Designing a minibinder for a Nitrospira DUF4398 protein

The target is a DUF4398 domain-containing protein from Nitrospira sp.

Target sequence: MNGEEVVVQAFEHAVKMARDVTRPAYESLQWAAKAEAYAFALCQYSRDLTGPGGFMFWHEQALSAYRLGRQQLTELRKEYKEVG

Starting binder: KKKLTEEEKKENKKTEKELKELLEEIKKLKKEYEKLSKKAKNDPEAKKAFSKVKDKLPKYSYEYADIGQDYYDENDLDLEKMNKELDKALGIN

This is the structural model for those sequences.
Amino acid sequence: MNGEEVVVQAFEHAVKMARDVTRPAYESLQWAAKAEAYAFALCQYSRDLTGPGGFMFWHEQALSAYRLGRQQLTELRKEYKEVG
Amino acid sequence: KKKLTEEEKKENKKTEKELKELLEEIKKLKKEYEKLSKKAKNDPEAKKAFSKVKDKLPKYSYEYADIGQDYYDENDLDLEKMNKELDKALGIN
């Protein structure tokens, strides 16, 4: 198993953890941030511009993880919002 | 909703301009990416230009997304529309 495969597995795990609805939003936010960082690193490691595992594929995954993290941040803001 | 102050209106207009400029830069970089993706394997000059696109395209995409989501959230704007504009510029469907 090469270093790239290790990072891909770490990304996949982080996404799974971030999407686990049984987790508190603060944990999901942290996992989403890890997923984003892993996908961004894979984006920067890529020498191929197209195809599976290429630059745009991992860029898309990084944006998806970013948006997932923003969803968790929104949930945290709702949890701390005072009920009027 | 709360009425915007003149300072808030001015700041919003500045943010809108910045978002528009970022999106235009992203579109330019995406076009360059598409040209380079056909050449990068066989052309040393394309490889140098590709490295530049790999650095800048995600950077500007993140800057657009980060600024845009805060702006849209703060002003109760349609975040899905903003995400679609970025995806369209990047060729993501």
């Amino acid at each position: 198993m090469n270093g790239e495969e290790v990072v891909v597995q770490a990304f996949e795990h982080a996404v799974k953890m971030a999407r686990d609805v049984t987790r508190p939003a603060y944990e999901s936010l942290q996992w989403a941030a890890k997923a984003e960082a892993y996908a961004f690193a894979l984006c920067q490691y890529s020498r191929d511009l197209t195809g599976p595992g290429g630059f745009m594929f991992w860029h898309e995954q990084a944006l998806s993880a970013y948006r997932l993290g923003r969803q968790q941040l929104t949930e945290l803001r709702k949890e701390y919002k005072e009920v009027g | 909703k709360k009425k915007l102050t003149e300072e808030e209106k001015k700041e919003n207009k500045k943010t809108e301009k910045e978002l528009k400029e970022l999106l235009e830069e992203i579109k330019k970089l995406k076009k360059e990416y598409e040209k380079l993706s056909k050449k990068a394997k066989n052309d040393p000059e394309a490889k140098k230009a590709f490295s530049k696109v790999k650095d800048k395209l995600p950077k500007y995409s993140y800057e657009y997304a980060d600024i845009g989501q805060d702006y849209y959230d703060e002003n109760d704007l349609d975040l899905e529309k903003m995400n679609k504009e970025l995806d369209k510029a990047l060729g993501i469907n």

None of these binders has been made or tested, so every structure and binding effect here is a computed prediction.

1. Binder P58 rests against target F40, F55 and H59, while binder L90 meets target H59, I92 meets target E60, and L36 grazes target L49. Would passing over the combination L36W, P58D, L90R and I92R mean missing a better binder? Prediction: No, binding declines sharply. No reliable complex emerges, and the start remains the running best. Aspartate may be costly beside the target's phenylalanines, but the four mutations cannot be judged separately.

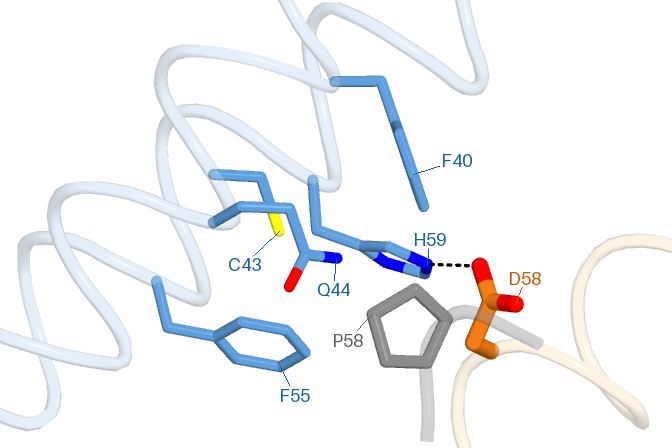
P58D near target F40, F55 and H59, with the old side chain gray, the new one orange and target residues blue. Only one of the repeated predictions is pictured each time, with dashes for its possible hydrogen bonds; the text follows the consensus of the predictions, so the two can differ.

2. Binder Y62 hydrogen-bonds to target E36 and the backbone of target A62, and lies against target F40 and Y66. With Y62D, does the binder hold on any differently? Prediction: Yes, it loses hold. The aspartate makes no lasting contact, probably because it is too short to replace the ring and shares the charge of target E36.

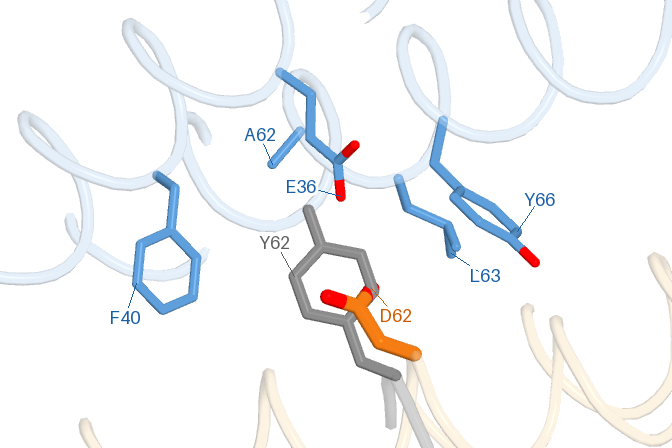
Y62D among target E36, F40, A62 and Y66.

3. Binder I92, in the terminal loop, touches target E60. Does I92V strengthen, weaken or preserve binding? Prediction: It roughly preserves it, and the running best stands. Valine keeps the same contact, suggesting that isoleucine's extra carbon adds little.

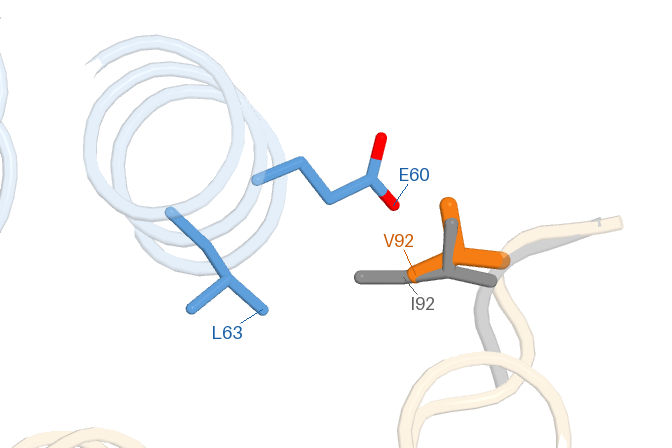
I92V beside target E60 and L63.

4. Binder L57, on helix 2, leans on target F55. Is L57K enhancing, neutral or detrimental to affinity? Prediction: Strongly detrimental. The variant finds no convincing placement, plausibly because a charge is hard to bury against an aromatic patch.

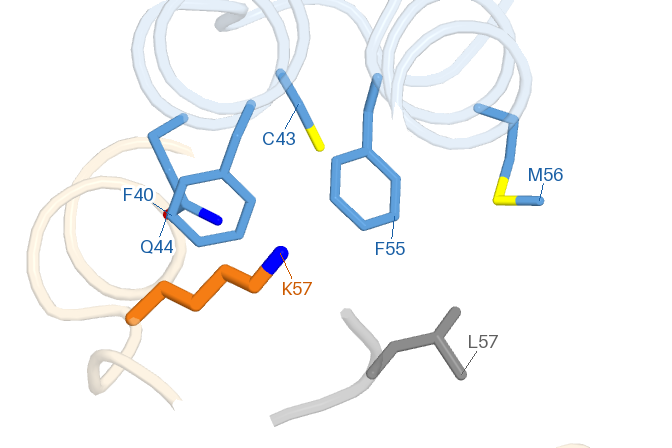
L57K, overlaid on the earlier pose, near target F40, F55 and M56.

5. Say we put L57A into the binder, shortening that same neighbor of target F55. Gain, loss or no real change in binding? Prediction: A large loss. Again no dependable complex forms. Since uncharged alanine also fails, leucine's nonpolar bulk seems to matter, either at the interface or within the binder's fold.

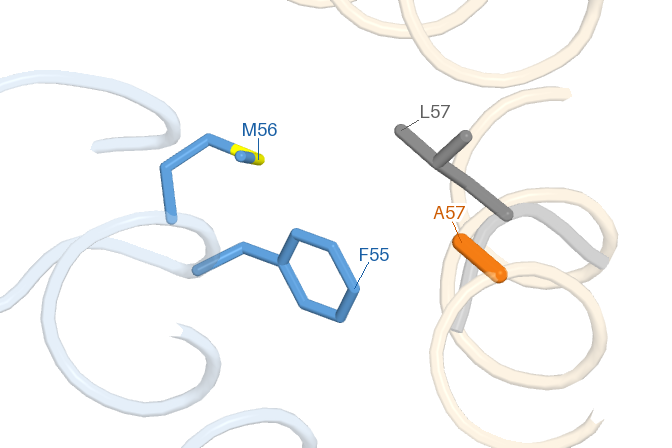
L57A beside target F55 and M56.

6. Binder D55 brushes target Q44, and binder I92 sits against target E60. Briefly: D55E with I92R, and binding? Prediction: Essentially no effect, so neither is kept. Both contacts persist. The arginine lies near the like charge of target R67, perhaps offsetting any attraction to target E60.

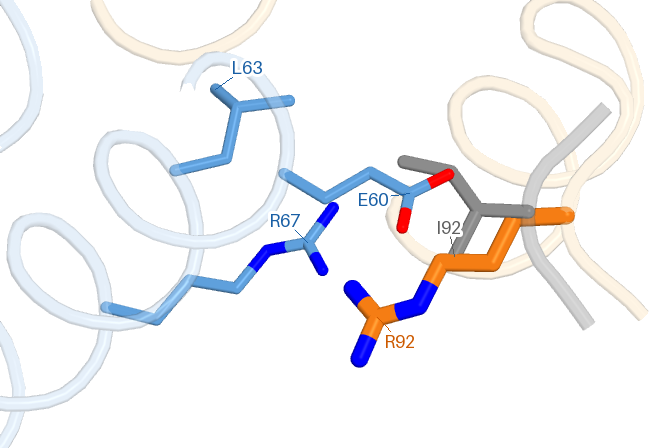
I92R near target E60, L63 and R67.

7. Binder Q69, on helix 2, touches target Y66 and R70, while binder K3 has no regular partner on the target. Would skipping K3E with Q69W mean missing a better binder? Prediction: Yes, it binds better, and both mutations enter the running best. Tryptophan spreads across target R67, R70 and Q71, although binder D73 loses its salt bridge to target R70. A broad ring against long side chains is the likely benefit, since binder E3 stays out of contact, but neither mutation is tried alone.

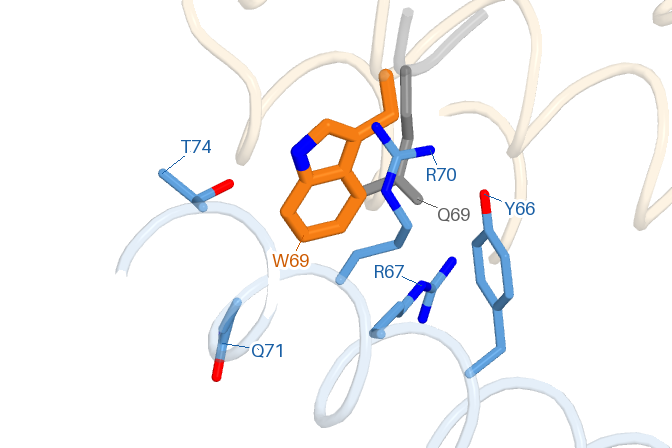
Q69W beside target Y66, R67, R70 and Q71.

8. Binder S61 hydrogen-bonds to target H59, and binder D66 engages target Y66 and R70. At the edges, binder L36 skims target L49 and I92 meets target E60. If we swap in L36V, S61E, D66V and I92H, does the hold change? Prediction: Yes, it loosens greatly. No credible bound structure appears. Disrupting the polar contacts of helix 2 may be responsible, though the effects are entangled.

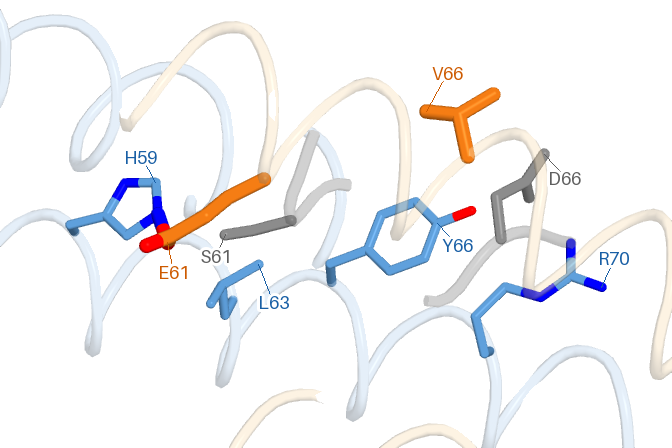
D66V and S61E near target H59, L63, Y66 and R70.

9. Binder K54 hydrogen-bonds to the target backbone at Q44 and S46, while binder P58, S61 and L90 surround target H59. What is the best estimate for K54V, P58Y, S61T and L90W together? Prediction: Binding weakens severely. The binder has no clear docking position. Larger rings might crowd the histidine, and valine's side chain cannot make lysine's hydrogen bonds.

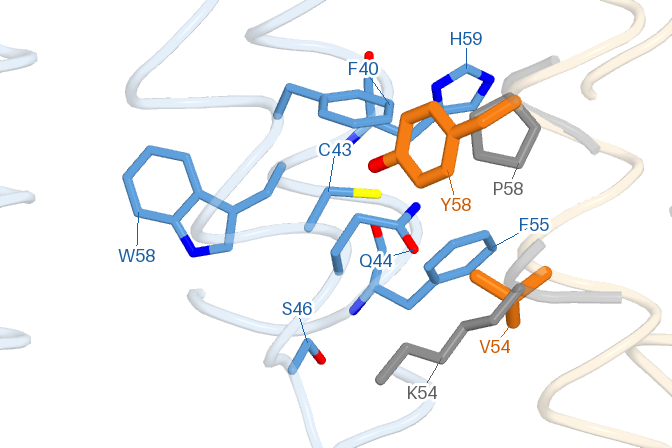
P58Y and K54V, overlaid on the earlier pose, near target Q44, S46, F55 and H59.

10. Binder E85, on helix 3, makes no sustained contact with the target. How would you classify the effect of E85K on affinity? Prediction: Neutral, and it is not carried forward. Lysine also stays clear of the target, which probably explains why the charge reversal is tolerated.

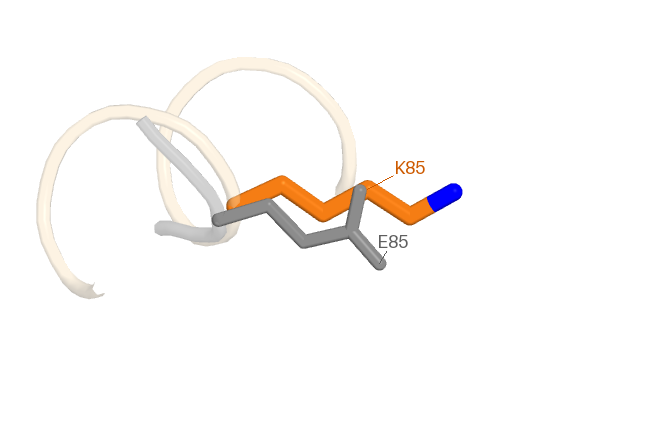
E85K, with no target residue close enough to draw.

11. Binder L57 contacts target F55, and binder D87 forms a salt bridge with target R67. Say we introduce L57K and D87N: gain, loss or no real change? Prediction: A heavy loss. No trustworthy complex results. L57K alone does similar damage in variant 4, so this reveals little about the salt bridge.

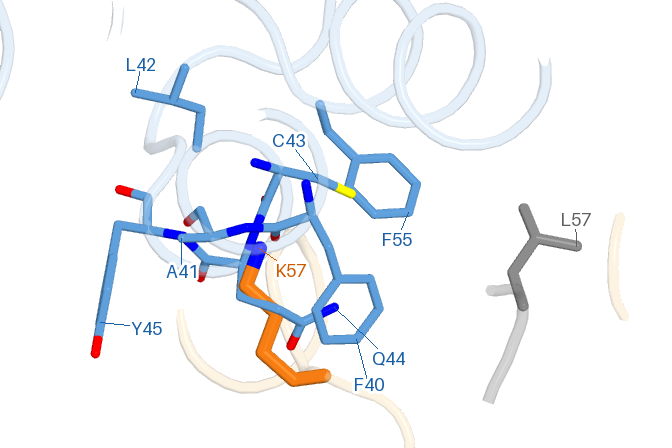
L57K, superimposed on the earlier pose, near target F40, Q44 and F55.

12. Binder Y33, on helix 1, nestles against target L49, F55 and M56. Binder N83, L90 and I92 meet target R67, H59 and E60, respectively. In brief, what do Y33K, N83Q, L90V and I92E do to binding? Prediction: They impair it badly. The variant lacks a well-defined bound position. Lysine on a nonpolar patch and glutamate beside target E60 are both plausible causes.

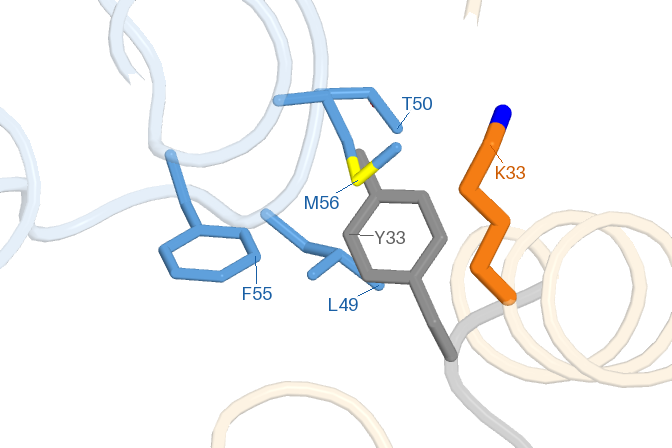
Y33K near target L49, T50, F55 and M56.

13. Binder K54 bonds to the backbone of target Q44 and S46, A65 touches target Y66, and D70 pairs with target R70. Binder S51 has no stable target contact. Would leaving out the combination S51D, K54Q, A65Y and D70E mean missing a better binder? Prediction: Yes, it binds better, and all four join the running best. Binder D51 forms a salt bridge with target R47, whose backbone hydrogen-bonds to binder Q54. Binder Y65 covers target L63, Y66 and R67, while binder E70 has no steady partner. Elsewhere, binder K47 pairs with target D48, binder S37 and F50 reach target T50, and binder L57 leaves target F55. The new grip on the target's R47–T50 loop may explain the gain, though no single mutation can take the credit.

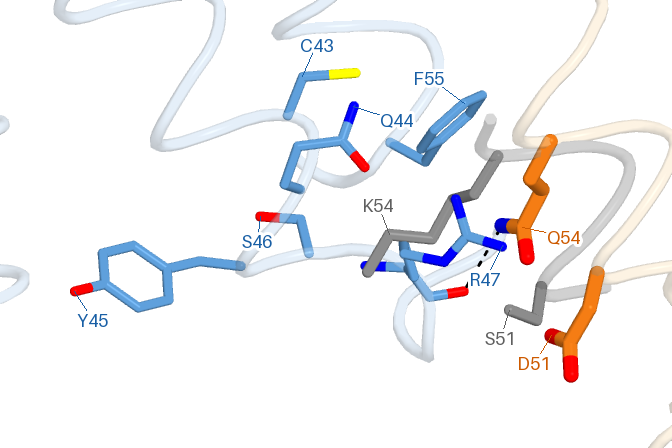
K54Q and S51D near target Q44, S46, R47 and F55.

14. Binder W69 now lies across target Y66, R67 and R70. Does the W69E variant hold on any differently? Prediction: Not really, and tryptophan stays in the running best. Glutamate forms a salt bridge with target R70, and binder D66 regains a hydrogen bond to target Y66. These polar contacts apparently make up for the lost ring.

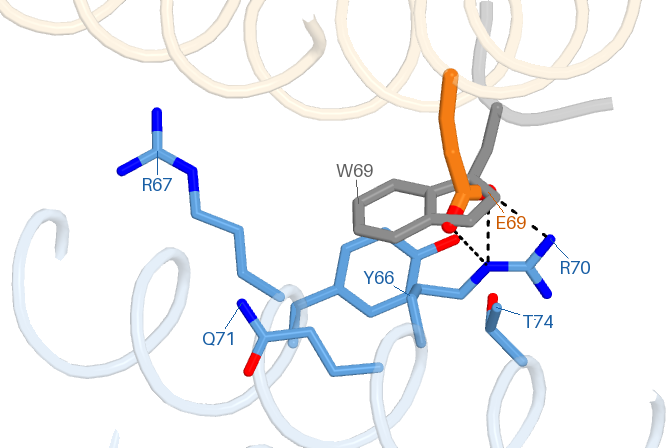
W69E beside target Y66, R67 and R70.

15. Binder Q54 touches target R47 and F55, and binder W69 covers target Y66, R67 and R70. Does Q54K with W69E strengthen, weaken or preserve binding? Prediction: It weakens it greatly. Lysine returns to the backbone of target Q44 and S46, the binder shifts, and the contacts with target D48 and T50 vanish. Because W69E alone is neutral, Q54K is the likely cause, at least in this pairing. Glutamine seems to favor the arrangement that grips the loop.

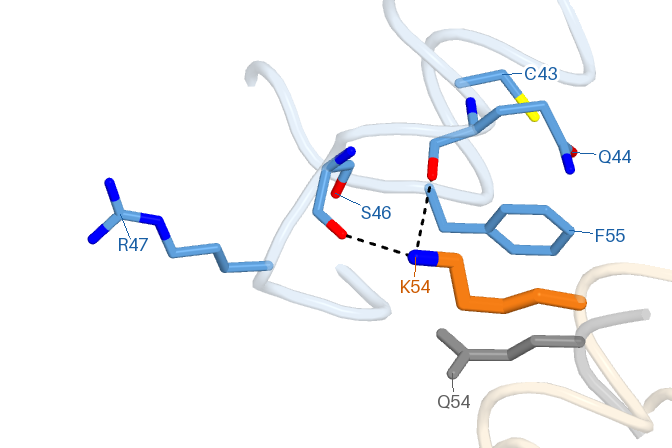
Q54K near target Q44, S46, R47 and F55.

16. Binder Y65 presses against target L63, Y66 and R67, and hydrogen-bonds to that arginine. Would you class Y65L as enhancing, neutral or detrimental? Prediction: Enhancing, and it becomes the running best. Leucine keeps the contacts with target L63 and Y66, while binder D66 and D73 gain hydrogen bonds to target Y66 and T74, respectively. The smaller nonpolar side chain may let helix 2 settle more comfortably.

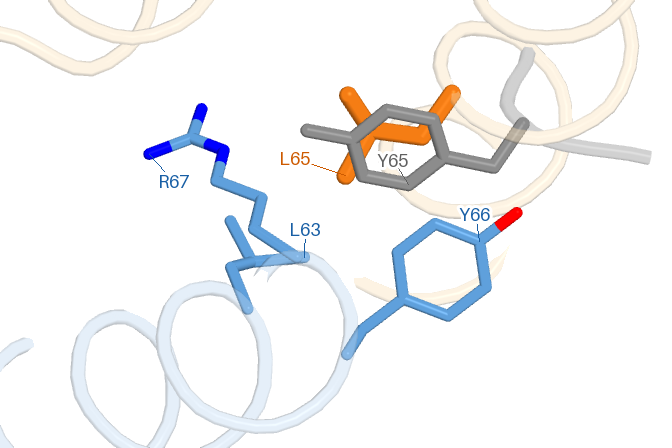
Y65L beside target L63, Y66 and R67.

17. Binder D51 and Q54 hold target R47, L65 meets target L63 and Y66, and D73 bonds to target T74. Suppose we introduce D51L, Q54M, L65I and D73K: gain, loss or no real change? Prediction: A large loss. The binder moves to another surface, with its new side chains on target residues including Y26, Y38, Y45 and L76. Losing the polar partners of target R47 may undermine the original placement, but that effect is not isolated.

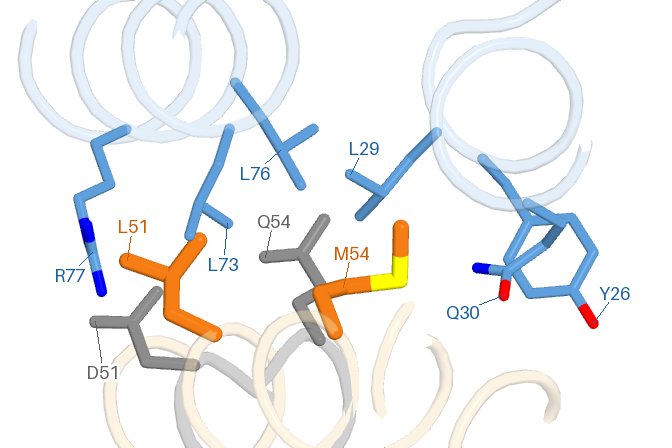
Q54M and D51L near target Y26, L29 and L76, with the old binder overlaid on the new pose.

18. Binder Y33 rests on target F55 and M56, and binder E70 now pairs with target R70 and R77. Briefly: Y33I with E70D, and binding? Prediction: They impair it sharply. Isoleucine retains only target F55, and aspartate only target R70. The binder shifts and loses its contacts with target D48 and T50. Shorter reach at either position could be the reason.

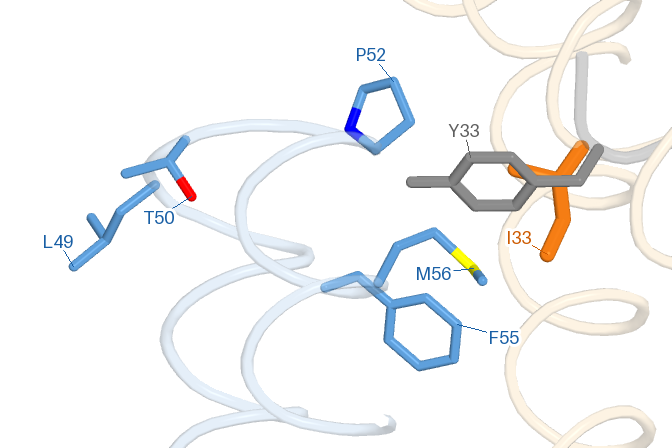
Y33I near target L49, T50, F55 and M56.

The overall best is variant 16, which is predicted to bind far better than the start, with a confidently modelled interface. It carries K3E, S51D, K54Q, A65L, Q69W and D70E.

Final binder: KKELTEEEKKENKKTEKELKELLEEIKKLKKEYEKLSKKAKNDPEAKKAFDKVQDKLPKYSYEYLDIGWEYYDENDLDLEKMNKELDKALGIN

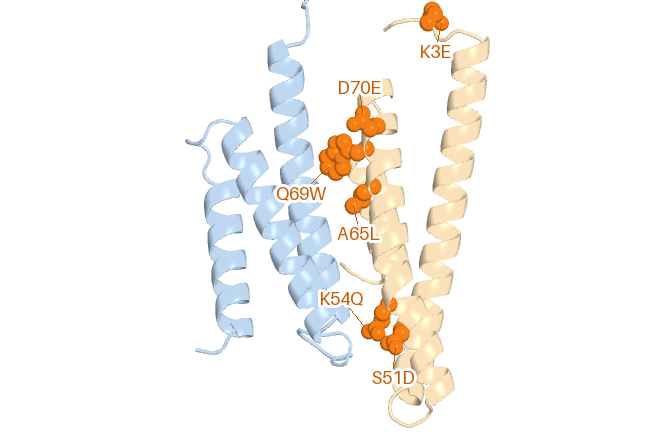
The final complex, with the target pale blue, the binder pale orange and side chains that differ from the start as orange spheres.

The predictions favor a binder whose helix 2 carries most of the interface, with polar contacts on both sides of a largely nonpolar center. At the target's R47–T50 loop, they favor glutamine at binder position 54, alongside an acid at 51 for target R47 and lysine at 47 for target D48.

In the center, they favor tyrosine at binder position 62 against target E36, F40 and Y66, and leucine over tyrosine at binder position 65. Binder L57 is best retained, even though it has no direct target contact in the final model. Toward target R70, binder position 69 can offer either a broad ring or an acid. Keeping binder Y33, P58, S61, D66, E70 and L90 also looks prudent, although that evidence comes only from combined mutations.

The predictions argue against lysine or alanine at binder position 57, aspartate at 62, and a return to lysine at 54 once the loop is engaged. Binder positions 85 and 92 tolerate some change but show no predicted gain.